Designing a nanobody against an antibiotic biosynthesis monooxygenase

The target was the antibiotic biosynthesis monooxygenase of an Oscillospiraceae bacterium: MSEVKNIHKKGDNIMTPYTIYVIYSCIPGKREAFLQAMADAGIAEKVRAEDGCIFYDYYIPLDNDNDILLLEKWESKEHQQKHCEQPHMALLRSMKPEYVADGRMGEFKLL

The starting nanobody, numbered sequentially along its chain, was: QVQLQESGGGLVQPGGSLRLSCAASGTSSRLYDAGWYRQAPGKERELVASILFNDSTKYAESVEGRFTISRDNVKNTLYLQMNSLKPEDTAMYYCRDDWWGSWGQGTQVTVSS

Folding the sequences together gives this model.
Amino acid sequence: MSEVKNIHKKGDNIMTPYTIYVIYSCIPGKREAFLQAMADAGIAEKVRAEDGCIFYDYYIPLDNDNDILLLEKWESKEHQQKHCEQPHMALLRSMKPEYVADGRMGEFKLL
Amino acid sequence: QVQLQESGGGLVQPGGSLRLSCAASGTSSRLYDAGWYRQAPGKERELVASILFNDSTKYAESVEGRFTISRDNVKNTLYLQMNSLKPEDTAMYYCRDDWWGSWGQGTQVTVSS
Repeated sequence: MSEVKNIHKKGDNIMTPYTIYVIYSCIPGKREAFLQAMADAGIAEKVRAEDGCIFYDYYIPLDNDNDILLLEKWESKEHQQKHCEQPHMALLRSMKPEYVADGRMGEFKLL
Repeated sequence: QVQLQESGGGLVQPGGSLRLSCAASGTSSRLYDAGWYRQAPGKERELVASILFNDSTKYAESVEGRFTISRDNVKNTLYLQMNSLKPEDTAMYYCRDDWWGSWGQGTQVTVSS
């Protein structure tokens, strides 16, 4: 019992919080319009109201005029999968071609 | 930004197998979240299988255990292995890039004796 007894025996497959990032690389000059379009459609508000949403927050890089970082945290992978099926996510996908040139996404793992 | 081209459809007898392929190309061709859908004559398009960027998969109950979705991130290609095919699997099969909401043109699968 000398060190902290950090039990890393976690049921990673049972309701493990799930954190992801999304990077939107907007068409030059379109970033603010995309943010406004998402705000007008209430995208973030609707996502934050979904079951299992812990946070869903946008961030702007200080030295990049085109990118938006989105961080999401869900109570589980299953909650995030259901999130992808929501009507407001279908609406968001329909907006992307007008505003977004590229994107990437990945999972965060906390140490 | 992404162009999707399906291939691998055809005519097969009941109990047979087919493997569908969907090649993604264009400036934003990486397949993060993607899926296969199908549409039989006179029916709505329905999800068959989906795969997320973290490789989590989901299947329609009617195909679970018989079909397998997979992805090659180097080739930007999505696959659907279809085993134990039934006449009810006859449909036009479409690849979808869920990131963009883009569809391919479809490939026909016909299961008949």

Every structure and binding effect described here was predicted by computation, and none was measured.

1. With Y32Q, in CDR1, the binder was predicted to bind about as strongly as the template, our best design so far and at this point the starting one. The tyrosine had lain against target R104 and M105, on a strand. Glutamine still leaned on R104 and hydrogen-bonded to the backbone of G103 and M105, so polar contacts apparently made up for the ring.

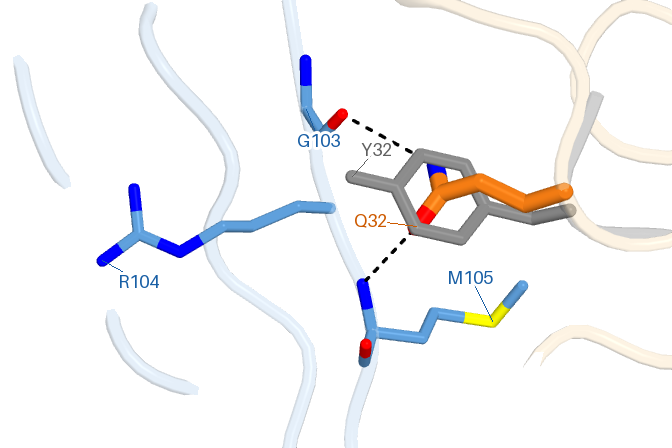
Y32Q beside target G103, R104 and M105, with the old side chain in gray, the new one in orange and target residues in blue. The close-ups each come from a single predicted structure, whose polar contacts are dashed; the discussion ignores those that don't recur across predictions.

2. Per the model, D98S in CDR3 probably did not alter affinity. Aspartate and serine both only grazed target R93, which suggested that the negative charge had been contributing little.

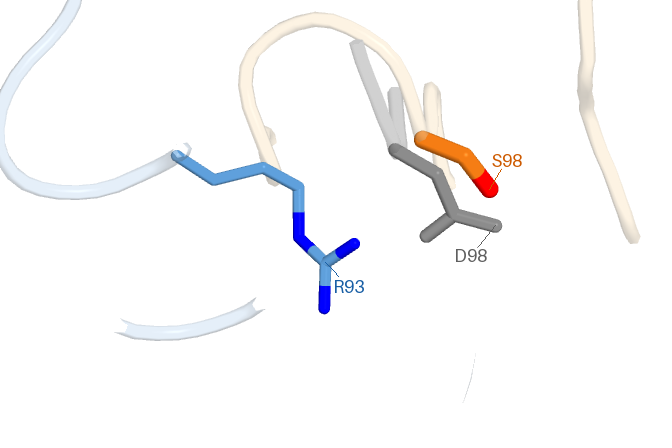
D98S beside target R93.

3. With D33N/L52K, predicted affinity fell sharply. Binder D33 in CDR1 had just brushed target M105, and L52 in CDR2 had just brushed Q81. The variant had no reliable placement on the target, and the light original contacts did not explain so large a loss.

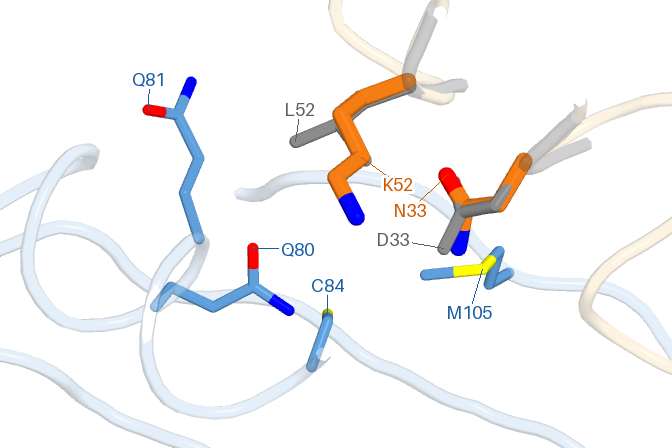
L52K and D33N with target Q80, Q81, C84 and M105.

4. The modeling suggested that Y32F/D33E/N54Q loosened binding relative to the template. The edits altered the ring lying on target R104 and M105, the acid near M105, and the CDR2 asparagine that hydrogen-bonded to target Y18. Each looked conservative, yet together they left no trustworthy complex, and none could be singled out.

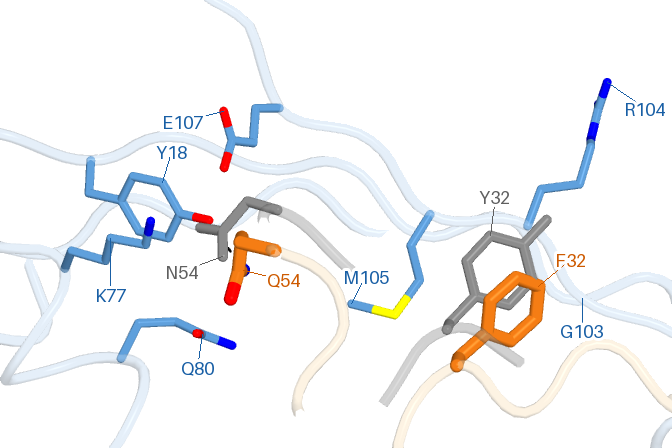
N54Q and Y32F with target Y18, K77, R104 and M105.

5. Edited by W100R, in CDR3, the binder was expected to hold on about as strongly as before. The tryptophan had rested on target K96 and V100, whereas arginine formed a salt bridge with target D102. The whole binder shifted, bringing its L52 against target C84 and its N54 into a hydrogen bond with Q80. One set of contacts seemed to have been traded for another of similar worth.

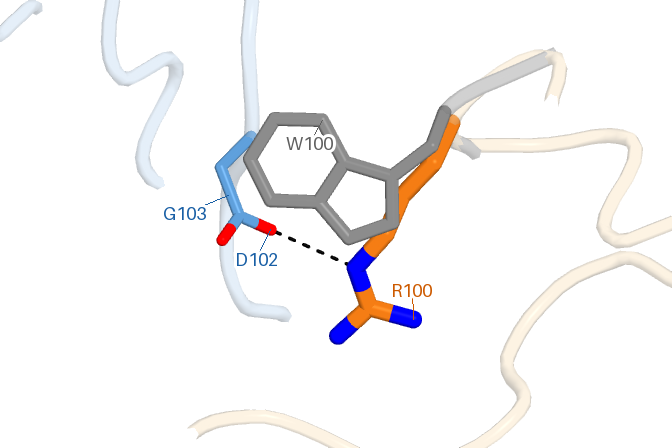
W100R with target D102 and G103, the old binder laid onto the new pose.

6. Per the model, F53L/K58Y/R96L probably left affinity unchanged. In CDR2, leucine 53 kept the phenylalanine's contacts with target M105, G106 and E107 but lost I20, while tyrosine 58 settled against target Q81, where lysine had only skimmed E85. In CDR3, removing binder R96 took a positive charge away from target R93, which now paired with binder D98. Gains and losses may have canceled.

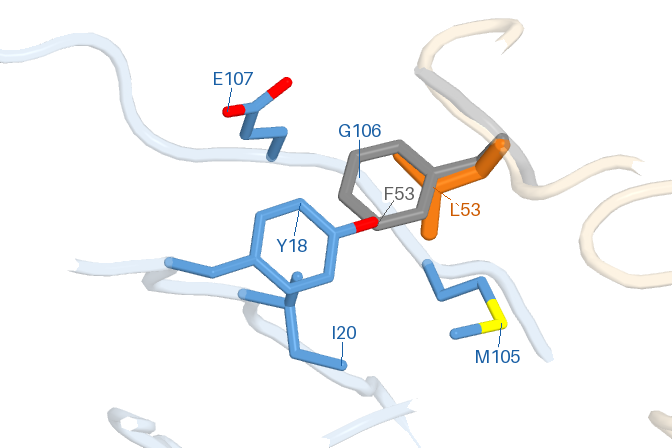
F53L with target I20, M105, G106 and E107, the old binder laid onto the new pose.

7. In the case of W99Y, predicted affinity dropped steeply. This CDR3 tryptophan had nestled against target V22, Y24, G103 and M105, with its backbone hydrogen-bonded to target K96. With tyrosine, no convincing complex emerged. A plausible reading was that this largely nonpolar patch had no suitable place for a hydroxyl group, which is costly to bury without a partner.

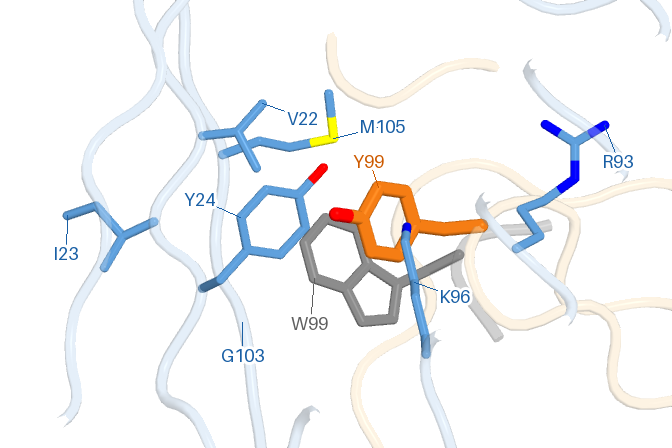
W99Y with target V22, Y24, K96, G103 and M105, the variant laid onto the earlier pose.

8. The modeling suggested that Y32R/L52V/F53L loosened binding greatly, and it gave no dependable pose. The edits removed both rings lying on target M105, shortened the side chain near Q81 and put a positive charge where tyrosine had met target R104. F53L had been tolerated in variant 6, so suspicion fell on the other edits or on the combination.

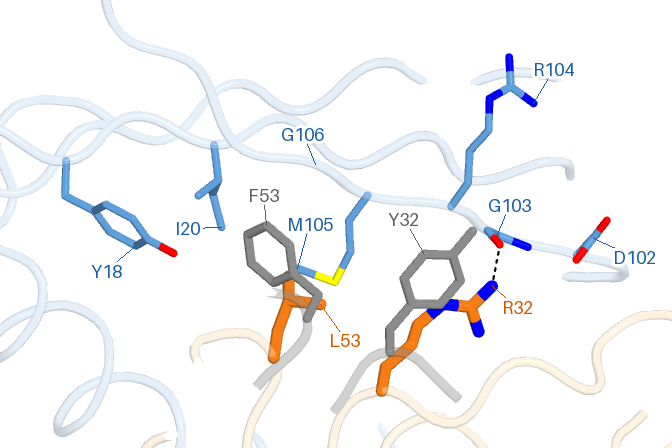
Y32R and F53L with target I20, R104, M105 and G106.

9. With S28A/L52I, the binder was predicted to bind much like the template. Serine 28 in CDR1 had hydrogen-bonded to target D102 and the backbone of A101. Alanine merely rested on D102, but binder R30 gained a salt bridge to that aspartate, perhaps compensating. Isoleucine 52, like leucine, made only glancing contact, here with target Q80 and Q81.

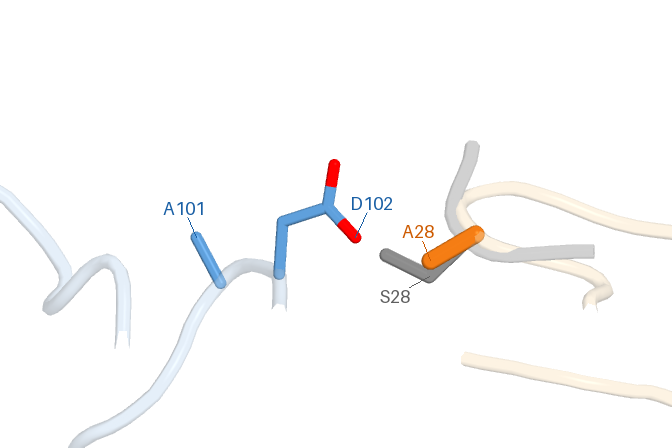
S28A beside target A101 and D102.

10. Per the model, L52Y probably boosted affinity. Where leucine had hardly reached target Q81, tyrosine packed against this helix residue, and its longer, flat side chain likely filled space that had been left open. Elsewhere, binder Q1 gained a hydrogen bond to the backbone of target P97, and binder S28 lost its bond to A101. This variant became the template.

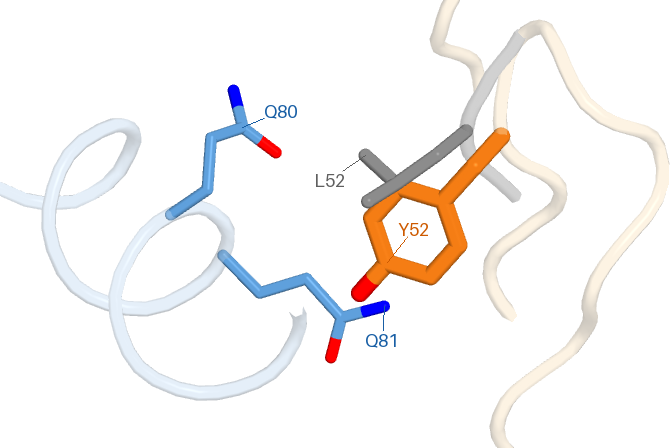
L52Y beside target Q80 and Q81.

11. With Y32H/D33W/K58S, affinity was expected to decrease. Histidine 32 exchanged packing on target R104 and M105 for hydrogen bonds to D102 and the G103 backbone. Tryptophan 33 pressed on target C84 and M105, which aspartate had only brushed, and position 58 stayed peripheral. The binder shifted, losing the contacts of its Q1 with target P97 and the packing of its S28 on D102. The new contacts apparently did not repay that rearrangement.

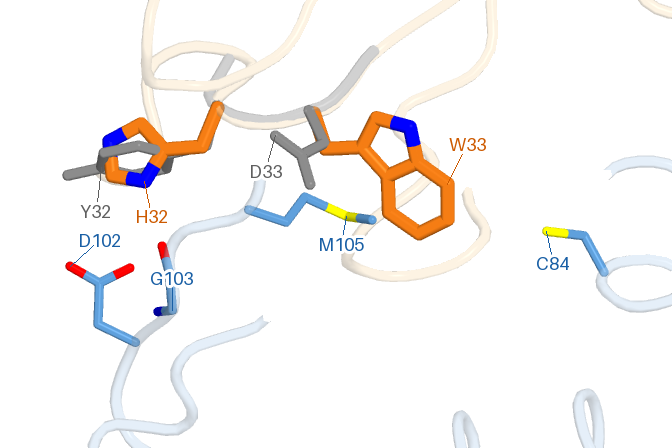
Y32H and D33W with target C84, D102, G103 and M105, the old binder laid onto the new pose.

12. The modeled complex suggested that Y52G/S56N/D98L weakened binding relative to the template. Glycine 52 had no lasting contact with the target, although asparagine 56 in CDR2 moved against target Q81, which serine had only grazed. The backbone of leucine 98 hydrogen-bonded to target R93. Given variant 10, losing the tyrosine was the likeliest cause, though it was not tested alone here.

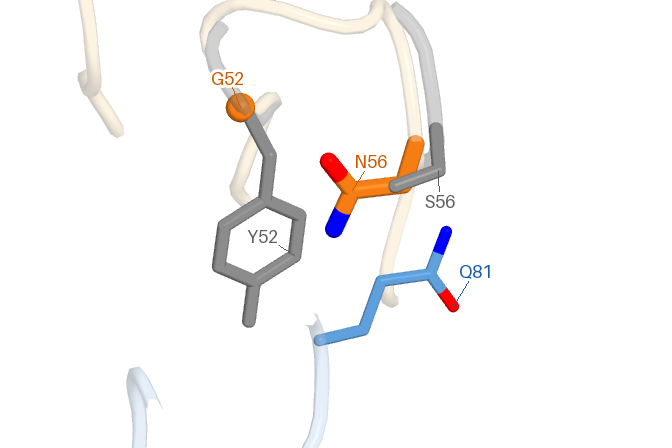
S56N and Y52G with target Q81, the old binder laid onto the new pose.

13. Edited by Y32P/Y52H, the binder was predicted to bind less strongly. Proline 32 kept contact with target M105 but lost R104, and it may also have constrained CDR1. Histidine 52 still lay on target Q81, and added packing on C84 and a hydrogen bond to Q80. The contacts thus pointed toward the proline, without separating the two edits.

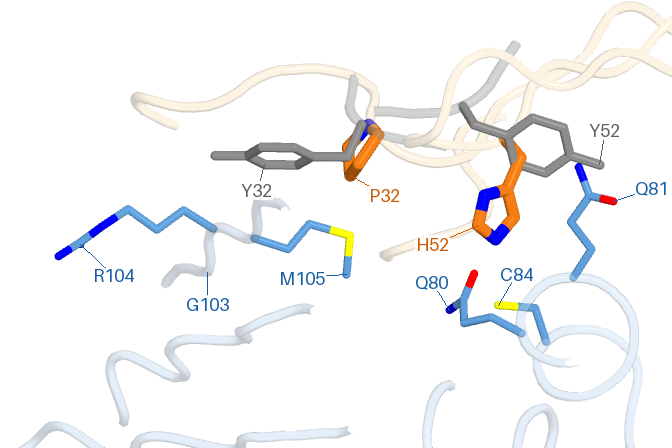
Y52H and Y32P with target Q80, Q81, C84, R104 and M105.

14. Per the model, D33N alone probably did not alter affinity, and it was not kept. Asparagine skimmed target C84 and M105 just as aspartate had. Binder D98 gained a salt bridge to target R93 and binder S28 a hydrogen bond to the G103 backbone, while Q1 lost its bond to target P97. In hindsight, this pointed to L52K in variant 3, although the template had since changed.

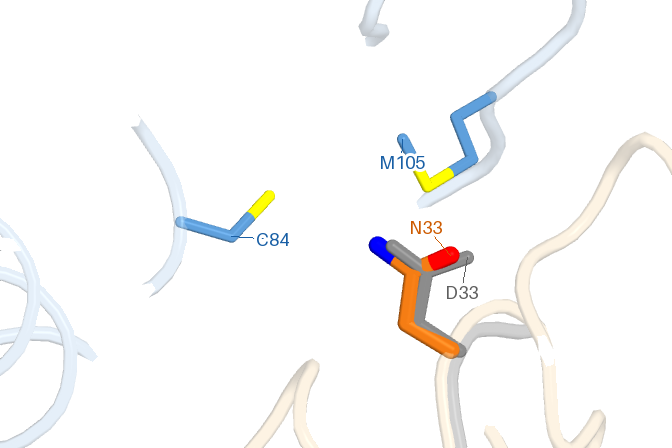
D33N beside target C84 and M105.

15. With D33N/N54D/D98E, predicted affinity increased. Asparagine 54 had hydrogen-bonded to target Y18 and E107. Aspartate kept the bond to Y18 and, in place of E107, formed a salt bridge with target K77 on a helix. Positions 33 and 98 still made only faint contact, and binder Q1 left target P97. The new charge pair was the most plausible explanation, but N54D was never tested alone. All three edits entered the template.

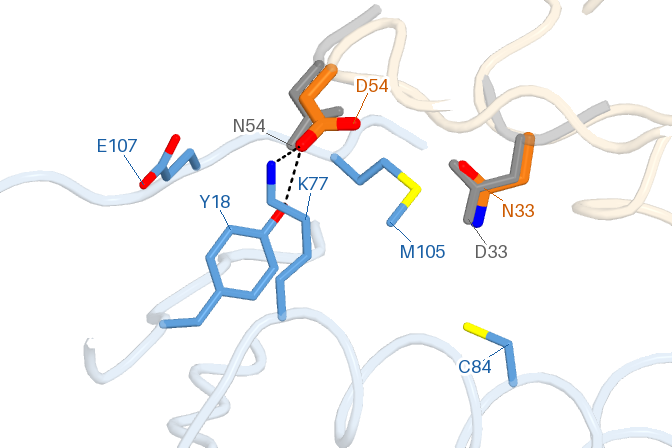
N54D and D33N with target Y18, K77, C84, M105 and E107.

16. The modeled complex suggested that S56D/W99F tightened binding, and both edits were carried forward. Aspartate 56 kept the hydrogen bond that serine had by then formed with target Q81, and binder K58 added another. Phenylalanine 99 gave up target V22 but still lay on Y24 and G103, and now packed on K96 while keeping the backbone bond to it. Binder Q1 returned to target P97 and bonded to the V100 backbone. The credit could not be divided, but the contrast with variant 7 fitted a preference for a ring without a hydroxyl.

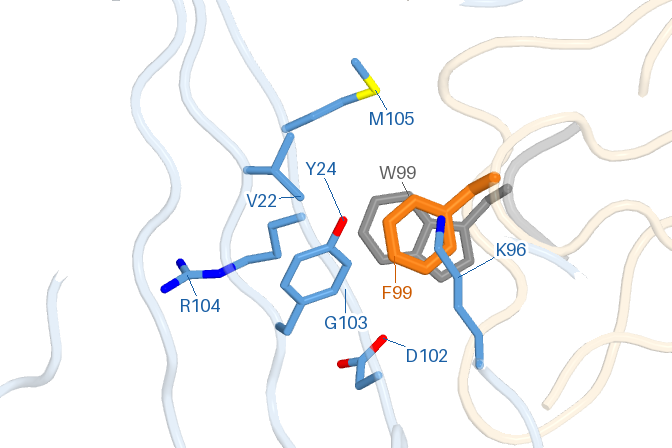
W99F with target V22, Y24, K96 and G103.

17. With R96D, the binder was expected to bind about as strongly as the template. The arginine had sat near the like charge of target R93, but aspartate found no steady partner. Binder E98 and F99 gained packing on target C84 and V100 respectively, and Q1 lost its hydrogen bond. As in variant 6, removing the apparent repulsion brought no net benefit.

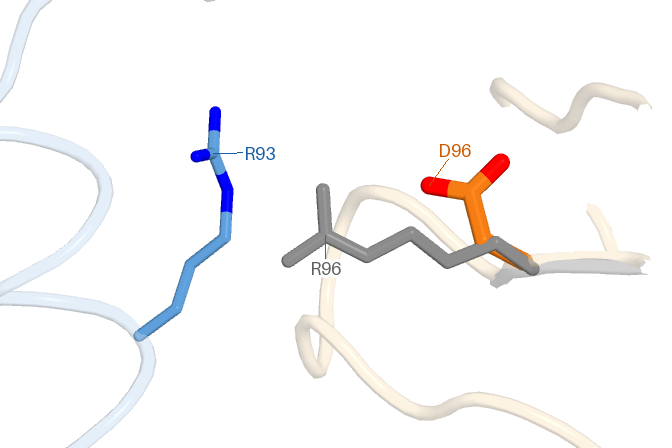
R96D beside target R93.

18. Per the model, S28R/Y32I/F99R probably lowered affinity drastically, leaving no credible pose. The edits replaced the serine bonded to target D102, the tyrosine on R104 and M105, and the phenylalanine on Y24, K96 and G103. Arginine seemed ill suited to a largely nonpolar site flanked by a lysine, but any of the three could have contributed.

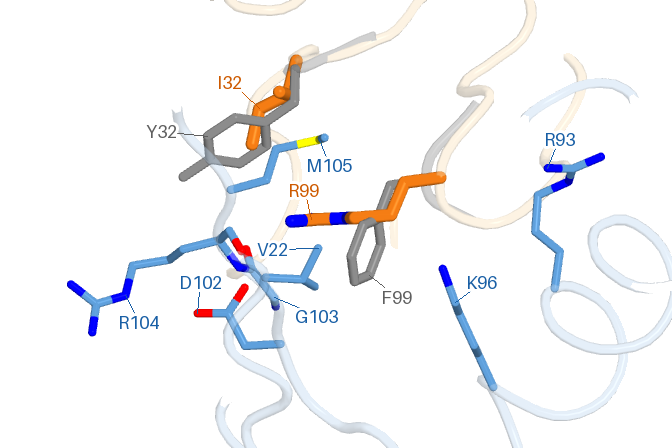
F99R and Y32I with target V22, K96, R104 and M105, the variant laid onto the earlier pose.

The best design overall was variant 16, which carried D33N/L52Y/N54D/S56D/D98E/W99F. It had a confidently modeled interface and was predicted to bind far more strongly than the starting nanobody: QVQLQESGGGLVQPGGSLRLSCAASGTSSRLYNAGWYRQAPGKERELVASIYFDDDTKYAESVEGRFTISRDNVKNTLYLQMNSLKPEDTAMYYCRDEFWGSWGQGTQVTVSS

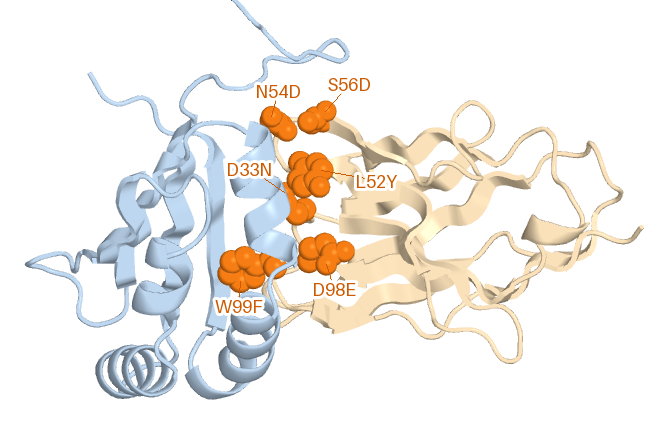
The whole final complex, with the target in pale blue, the binder in pale orange and side chains that differ from the start as orange spheres.

So what did this target want? The predictions favored hydrophobic rings along its strands: binder F99 against target Y24, G103 and nearby K96, Y32 on R104 and M105, and F53 across I20 and M105 to E107. Glutamine was tolerated at 32, as was leucine at 53 in one combination. Binder S28 on target D102 and W100 on target K96 and V100 completed that side, and both proved replaceable.

On the helical side, the predictions favored tyrosine at binder position 52 against target Q81, the only gain traced to a single edit. Within combinations, they also favored aspartate at 54 facing target K77, and hydrogen bonding from D56 and K58 to Q81. Changing the charge at binder position 33, 96 or 98 alone made little predicted difference. They argued most clearly against tyrosine at 99. With less certainty, because other edits came along, they also disfavored arginine at 99, lysine, valine or glycine at 52, tryptophan at 33, and proline, arginine or isoleucine at 32.